The starting design is a nanobody of 121 residues that finds no well-defined position on its target, the nascent polypeptide-associated complex protein of Candidatus Marsarchaeota (possibly just one domain of it). Every structure and outcome here is computed, so the effects on binding, however believable, remain unmeasured.

Target sequence: MGIKIRESDLKKIMRQIGISSQETIEAEEVVIIGKQKKIHIKEPNVFKIVMQGQTLYQIIGGVEIEENTMIVNVNQDDVNFIASQAGVSEEIAKKVLMEEKGDVAKALIRLKGKSV

Starting nanobody: QVQLVESGGGLVQAGGSLRLSCAASGFTGIILFTHWYRQAPGKEREWVAAIVWLNGRTHYADSVKGRFTISRDNAKNTVYLQMNSLKPEDTAVYYCNVIEARSSTEAYSYWGQGTQVTVSA

This is the structural model for those sequences.
Amino acid sequence: MGIKIRESDLKKIMRQIGISSQETIEAEEVVIIGKQKKIHIKEPNVFKIVMQGQTLYQIIGGVEIEENTMIVNVNQDDVNFIASQAGVSEEIAKKVLMEEKGDVAKALIRLKGKSV
Amino acid sequence: QVQLVESGGGLVQAGGSLRLSCAASGFTGIILFTHWYRQAPGKEREWVAAIVWLNGRTHYADSVKGRFTISRDNAKNTVYLQMNSLKPEDTAVYYCNVIEARSSTEAYSYWGQGTQVTVSA
Repeated sequence: MGIKIRESDLKKIMRQIGISSQETIEAEEVVIIGKQKKIHIKEPNVFKIVMQGQTLYQIIGGVEIEENTMIVNVNQDDVNFIASQAGVSEEIAKKVLMEEKGDVAKALIRLKGKSV
Repeated sequence: QVQLVESGGGLVQAGGSLRLSCAASGFTGIILFTHWYRQAPGKEREWVAAIVWLNGRTHYADSVKGRFTISRDNAKNTVYLQMNSLKPEDTAVYYCNVIEARSSTEAYSYWGQGTQVTVSA
């Protein structure tokens, strides 16, 4: 139950606190990609604010879901097997196996399926 | 729904301290200010303190400077008023007021229900 502030009063308030512009951003999701994790905020209220010459984004509400980067551990025997079967170096085999999240069959198909 | 809930009022002897809380929820816009106001019986509502939400700057009425401290907890959307060295003249119902801006032309003022502070001589 809010009381609407007159537009002229709001302009004075904004000037007093140094806000030079404000914009509502219609967003379904905000994604923050960090060095070690990824944060998803679903259905947030997002505002872009220019205050004292700096741009700020305010995010209010929404459902926050945090996603950590998982390190995929690969078995060296699998790496050796893939390297041998596909005729590639162990470094290439390891890279592809990590990209396929430890799935030996997919890694082999990828490395060999190009000739088939 | 926007809700403001004050708490922390009570009876205290002169020279004592109280800490008021204003918990805010349900806002969909930018919070520009949180204010504390007070109203003693038979008197006009008077402004006590303010905090600018975006930069944390605080302001106080002359009558409470040095005794009261307004602060915020961004994680909880809660504003506090620490009241020290209380005097009988501080007796009043204390109200939390929030100014919310939804755009450069649309803003709203919200009031809590108040919390009673009584300071005995």

Residues are numbered sequentially along each chain, without an antibody numbering scheme. All changes are in the nanobody's binding loops, CDR1 to CDR3. Each design is built on the best design so far and compared with it, and its changes are kept only if it ranks higher.

## Design 1: CDR2 and CDR3

What happens when p.Trp53Leu in CDR2 is combined with p.Thr105Lys and p.Ser109Phe in CDR3? The set is predicted to be neutral. The nanobody has no reliable placement before or after, so there are no contacts to interpret.

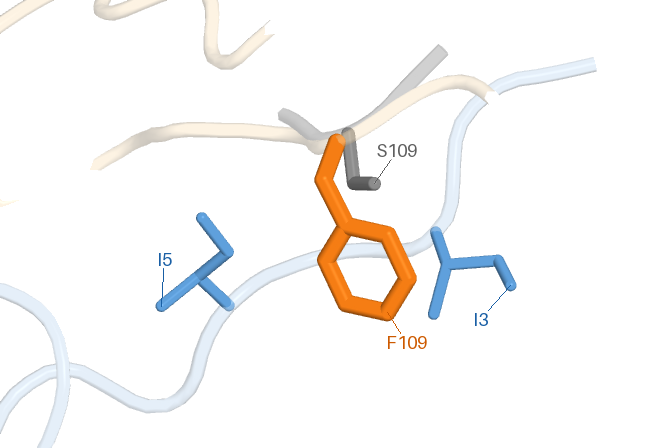
The change p.Ser109Phe with target Ile3 and Ile5; in close-ups, the old side chain is gray, the new one orange and the target's residues blue. Dashes in these pictures mark polar contacts in a single prediction; the description keeps to bonds found in a majority of the models.

## Design 2: CDR1 and CDR3

How do p.Leu32Lys in CDR1 and p.Glu106Phe and p.Tyr108Val in CDR3 fare together? The design ranks lower. Its position is still unresolved, and no single change can be blamed.

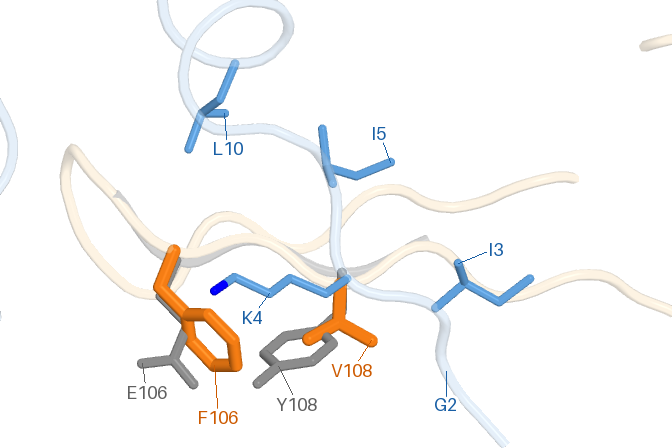
The changes p.Tyr108Val and p.Glu106Phe with target Gly2, Ile3, Lys4, Ile5 and Leu10.

## Design 3: position 107

Does removing one methyl group from CDR3, with p.Ala107Gly, matter? Yes: this design is expected to be a stronger binder, and it becomes the best design so far. The nanobody now settles on the target, with Gly107 forming a backbone-to-backbone hydrogen bond to target Ile5. Glycine has no side chain and can adopt backbone angles that are costly for alanine, which may let the chains draw close enough to pair.

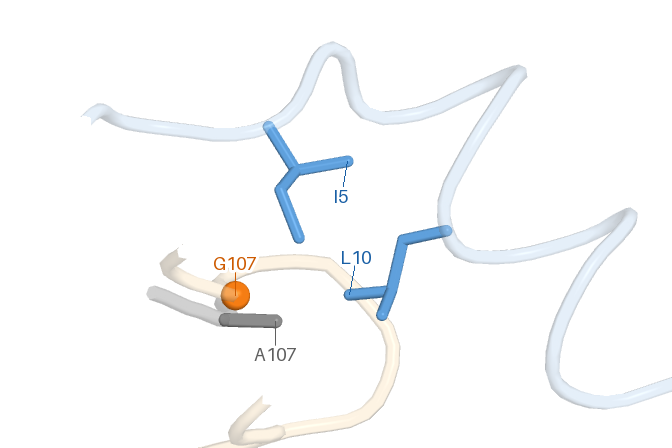
The change p.Ala107Gly with target Ile5 and Leu10.

## Design 4: position 102

What does p.Arg102Leu do in CDR3? Its rank is about the same, so it is not kept. Arginine and leucine alike only graze target Gln22, Thr24 and Phe47, which probably explains why losing the charge matters so little.

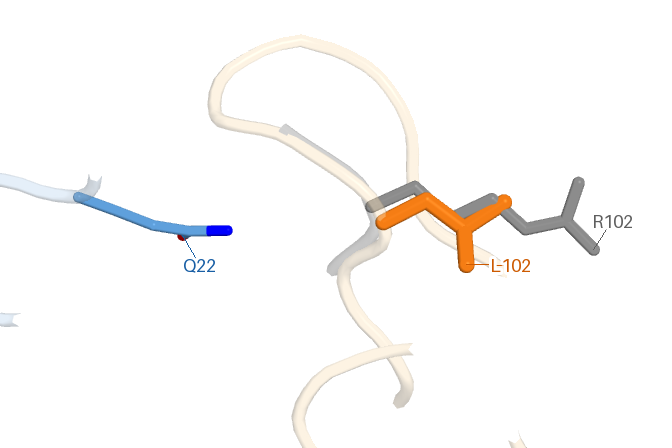
The change p.Arg102Leu with target Gln22.

## Design 5: positions 30, 102 and 104

And if p.Arg102Leu comes with p.Ile30Tyr in CDR1 and p.Ser104Arg in CDR3? The design is predicted to bind more tightly, and all three changes carry forward.

Tyr30, like the isoleucine before it, rests on target Gln22, Phe47, Ile49 and Gln58, a patch of strand surface that its broad ring may cover better. Where Ser104 merely brushed the target, Arg104 packs against target Gln22 and makes a backbone hydrogen bond to it. Leu102 remains peripheral. Elsewhere, the nanobody's Leu32 gains target Met14, and its Leu54 gains target Gln58. Leu102 was neutral alone, which points toward the other changes without separating them.

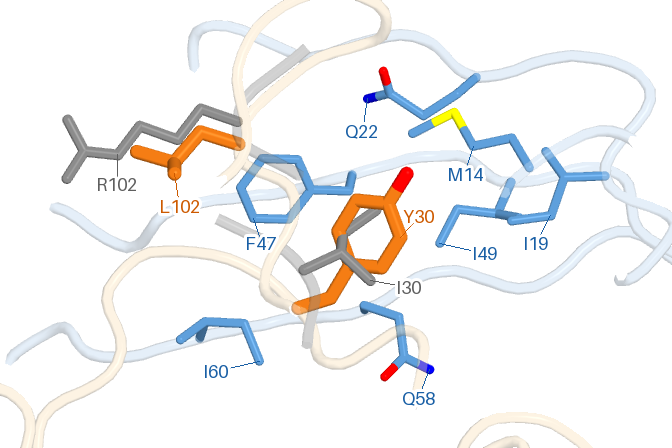
The changes p.Ile30Tyr and p.Arg102Leu with target residues including Gln22, Phe47, Ile49 and Gln58.

## Design 6: positions 27, 30 and 108

What comes of p.Phe27Leu and p.Tyr30His in CDR1, with p.Tyr108His in CDR3? The combination is predicted to be strongly deleterious. Position 27 only skims target Ile60 either way. His30 keeps the tyrosine's neighbors and adds a hydrogen bond to target Gln22. However, His108 loses target Gly2 while holding Ile3 and Lys4, and the nanobody's Leu54 leaves target Gln58. Smaller rings may cover these surfaces less well, though the changes cannot be judged separately.

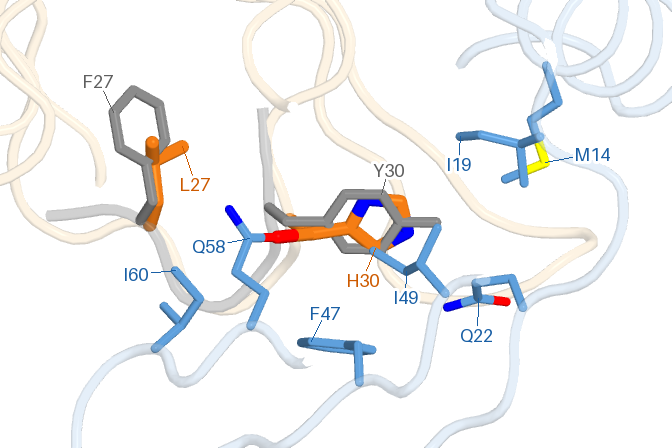
The changes p.Tyr30His and p.Phe27Leu with target residues including Gln22, Phe47 and Ile60.

## Design 7: position 30

What is the effect of p.Tyr30Phe, which removes just a hydroxyl? The design ranks far lower. Phe30 retains the tyrosine's contacts and also reaches target Ile19. But the nanobody's Thr28 loses its backbone hydrogen bond to target Asn45, and its Leu54 comes off target Gln58. The hydroxyl has no evident hydrogen bond of its own, yet it may help set how the ring, and with it CDR1, sits.

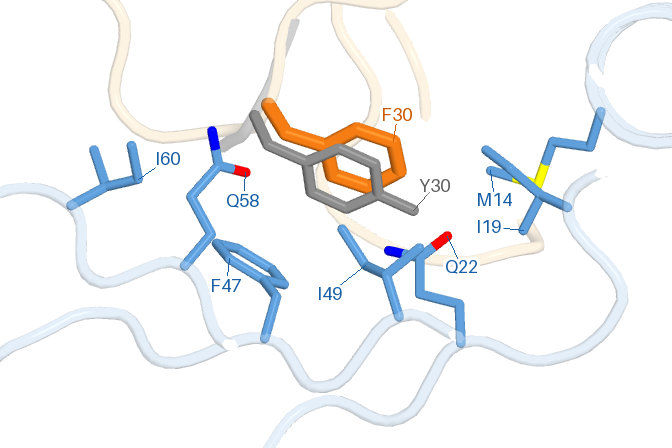
The change p.Tyr30Phe with target residues including Ile19, Gln22, Phe47 and Gln58.

## Design 8: positions 30, 102 and 107

Where do p.Tyr30Ile, p.Leu102Met and p.Gly107Glu lead? They give what is expected to be a much weaker binder. The placement becomes uncertain, so neither the packing at position 30 nor the bond from position 107 to target Ile5 can be relied on. Glutamate may obstruct backbone pairing as alanine seemed to, but it is not tested alone.

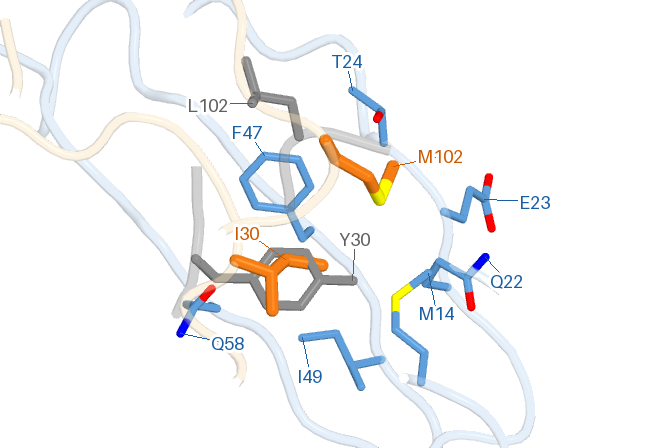
The changes p.Tyr30Ile and p.Leu102Met with target residues including Gln22, Thr24 and Phe47.

## Design 9: position 103

What about an acidic residue in CDR3, through p.Ser103Asp? This design is predicted to bind far more weakly. Ser103 lightly touches target Leu10, Met14, Gln22 and Thr24, and aspartate keeps all but Thr24. The nanobody also loses Arg104's backbone hydrogen bond to target Gln22 and Tyr30's packing on target Gln58. A larger, charged group beside a partly hydrophobic surface may displace the loop.

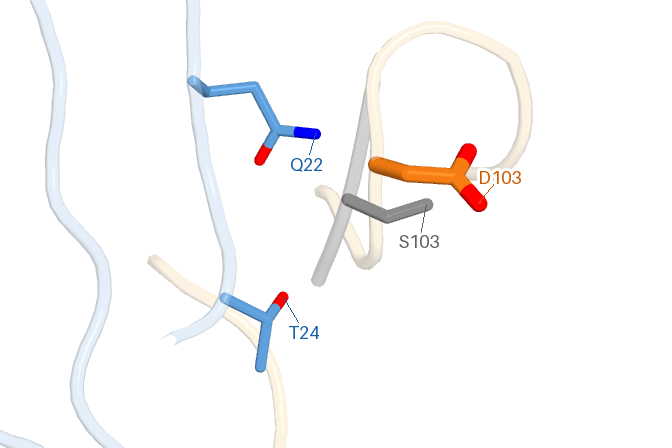
The change p.Ser103Asp with target Gln22 and Thr24.

## Design 10: position 54

How does CDR2 respond to p.Leu54Arg? The change is predicted to be highly deleterious. Leu54 lies against target Ile49, Met51 and Gln58, whereas with arginine the nanobody has no dependable position. This largely nonpolar patch probably suits leucine's shape and offers little to repay the burial of a charge.

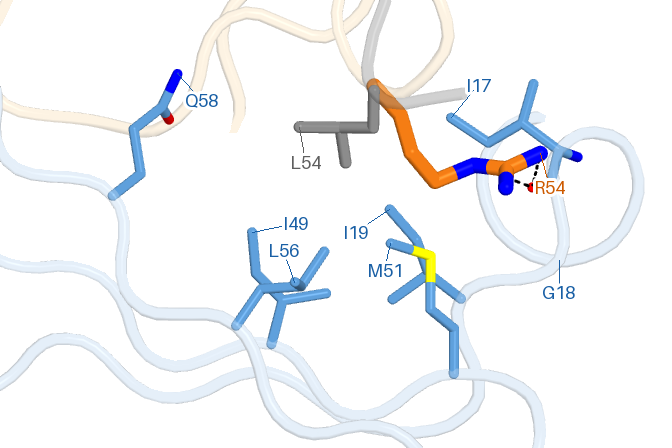
The change p.Leu54Arg with target residues including Ile19, Ile49, Met51 and Gln58.

## Design 11: the ring at position 30

What does a larger ring, from p.Tyr30Trp, bring? It brings a much lower rank. Trp30 stays on target Gln22, Phe47 and Ile49 but trades Gln58 for Met14. The backbone hydrogen bonds from the nanobody's Thr28 to target Asn45 and from its Arg104 to target Gln22 both disappear. The bulkier ring seems to sit differently, disturbing CDR1 and CDR3 alike.

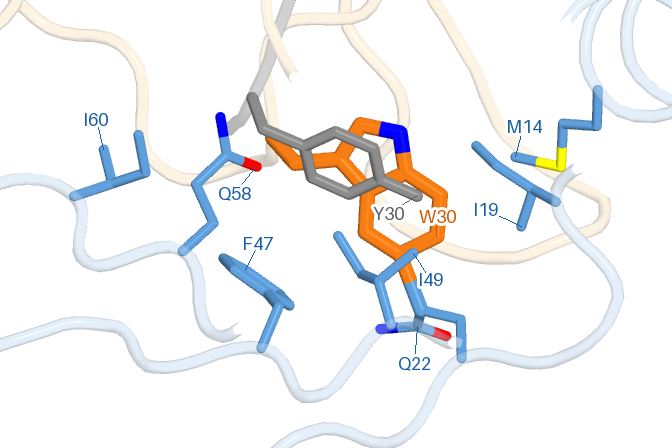
The change p.Tyr30Trp with target residues including Met14, Gln22, Phe47 and Gln58.

## Design 12: positions 28, 101 and 109

What follows from p.Thr28Asp in CDR1, with p.Ala101Phe and p.Ser109Arg in CDR3? Binding is predicted to be much weaker. Beforehand, Thr28 bonds to target Asn45, Ala101 grazes target Leu10 and Met14, and Ser109 pairs its backbone with target Ile3 while packing on Ile5. Afterward, the nanobody has no settled placement. Added bulk or charge could be responsible, but the cause is not isolated.

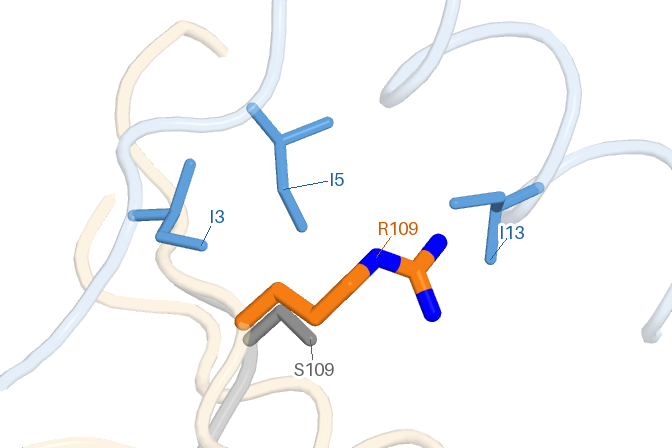
The change p.Ser109Arg with target Ile3, Ile5 and Ile13.

## Design 13: position 31

Does p.Ile31Lys in CDR1 make a difference? It is predicted to be beneficial, and this becomes the best design so far. Neither isoleucine nor lysine holds a lasting contact with the target, though the neighboring Leu32 gains packing on target Ile13. Lysine may suit an exposed position and let the loop settle, but the contacts offer no direct explanation.

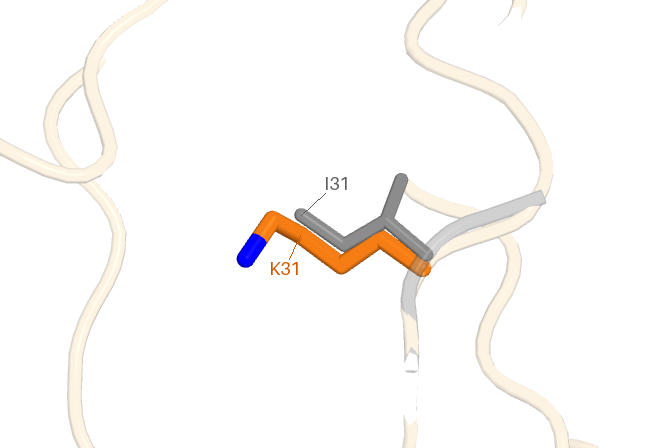
The change p.Ile31Lys, with no target residue close enough to be drawn.

## Design 14: a ring at position 103

How does p.Ser103Tyr compare? The design is expected to be a weaker binder. Tyr103 packs on target Thr24, where serine made only light contact, and the nanobody's Tyr30 gains target Ile60. Against that, Leu102 loses a backbone hydrogen bond to target Thr24, and Arg104 stops packing on target Gln22. As with aspartate, a larger residue here appears to unsettle its neighbors.

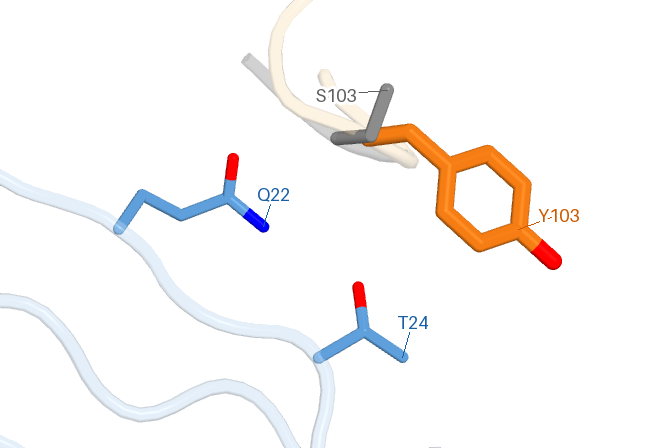
The change p.Ser103Tyr with target Gln22 and Thr24.

## Design 15: position 30 revisited

What if p.Tyr30Ile alone restores the starting residue? The design ranks far lower. Isoleucine touches the same target residues as tyrosine, but the nanobody's Leu54 loses target Gln58, and its Leu102 and Arg104 lose their backbone hydrogen bonds to target Thr24 and Gln22. This isolates the value of Tyr30, which seems to lie in supporting the other loops.

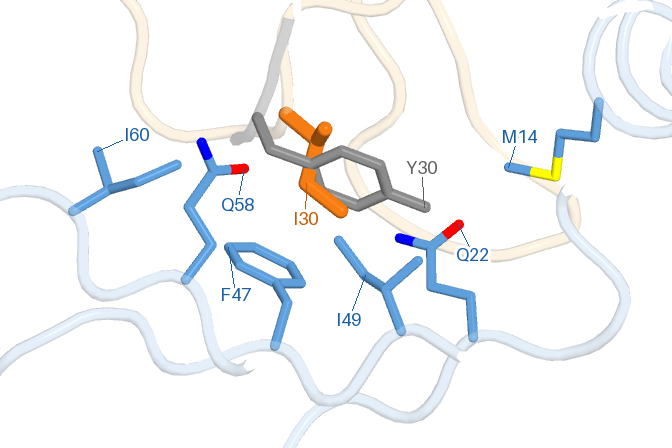
The change p.Tyr30Ile with target residues including Gln22, Phe47, Ile49 and Gln58.

## Design 16: all three loops

What do p.Thr28Tyr, p.Leu54Ile and p.Tyr108Met do together? The result is expected to be a far weaker binder. Tyr28 preserves the backbone bond to target Asn45, and Met108 still covers target Gly2, Ile3 and Lys4. Ile54 keeps target Ile49 and Met51 but loses Ile19 and Gln58. The nanobody also gives up Leu32's packing on target Met14, Leu102's bond to target Thr24 and Arg104's packing on target Gln22. Isoleucine's branching near the backbone may fit poorly, though the other changes could share the blame.

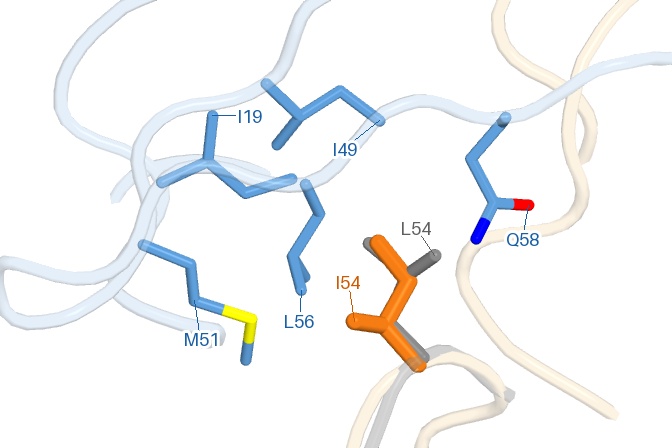
The change p.Leu54Ile with target residues including Ile19, Ile49, Met51 and Gln58.

## Design 17: position 104

How does CDR3 take p.Arg104Pro? The design is predicted to bind more weakly. Proline still packs on target Gln22, but the backbone hydrogen bond is gone. Proline has no amide hydrogen and restricts the backbone, and either feature could account for that loss.

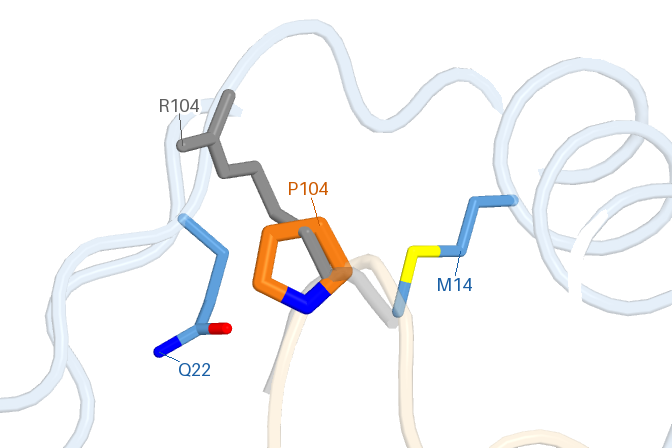
The change p.Arg104Pro with target Met14 and Gln22.

## Design 18: position 109

What does p.Ser109Tyr do in CDR3? The change is predicted to be neutral and is not kept. Tyrosine, like serine, pairs its backbone with target Ile3 and packs on Ile5, while the nanobody's Ile99 shifts from target Ile5 to Ile13. A bond made by the main chain can plausibly survive a very different side chain.

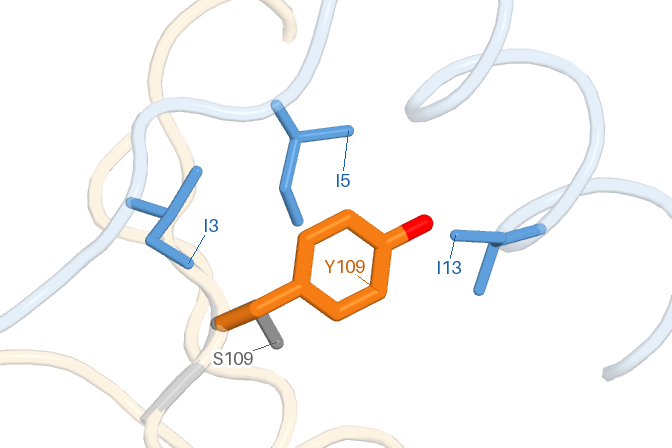
The change p.Ser109Tyr with target Ile3, Ile5 and Ile13.

## What this target wants from a binder

The best design overall is design 13, carrying p.Ile30Tyr, p.Ile31Lys, p.Arg102Leu, p.Ser104Arg and p.Ala107Gly. It ranks far higher than the start and has a well-defined predicted interface.

Final nanobody: QVQLVESGGGLVQAGGSLRLSCAASGFTGYKLFTHWYRQAPGKEREWVAAIVWLNGRTHYADSVKGRFTISRDNAKNTVYLQMNSLKPEDTAVYYCNVIEALSRTEGYSYWGQGTQVTVSA

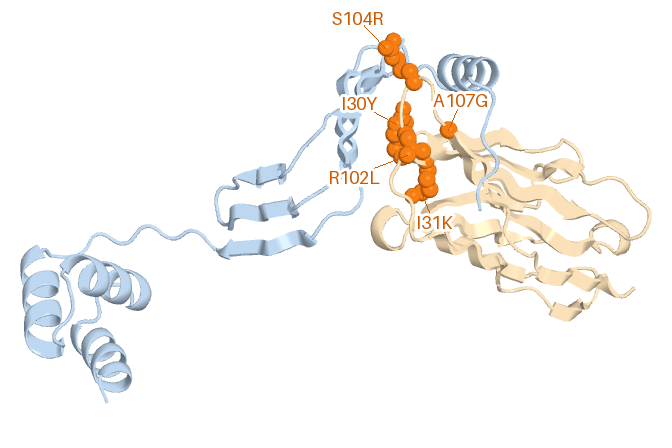
The whole final complex, with the target pale blue, the nanobody pale orange and the side chains that differ from the start as orange spheres.

The predictions favor a CDR3 that grips through its backbone. Gly107 and Ser109 pair with target Ile5 and Ile3, flanked by Tyr108 and Tyr110 packing on the target's N-terminal residues, while Leu102 and Arg104 bond to target Thr24 and Gln22. Glycine is favored at 107 and a small serine at 103, whereas 102 accepts arginine or leucine, and 109 serine or tyrosine.

On the target's strands, the predictions favor tyrosine specifically at nanobody position 30, over target Gln22, Phe47, Ile49 and Gln58, with Thr28 bonded to target Asn45. They also favor leucine at 54, against target Ile49 and Met51. The nanobody's Leu32, Phe33 and Val52 cover the helical patch around target Ile13 and Ile17, and lysine is preferred to isoleucine at 31, off the interface.

The changes to avoid, by these predictions, are arginine at 54, aspartate or tyrosine at 103, proline at 104, and phenylalanine, tryptophan or isoleucine at 30. A new local contact is a poor trade when it costs the backbone hydrogen bonds around it.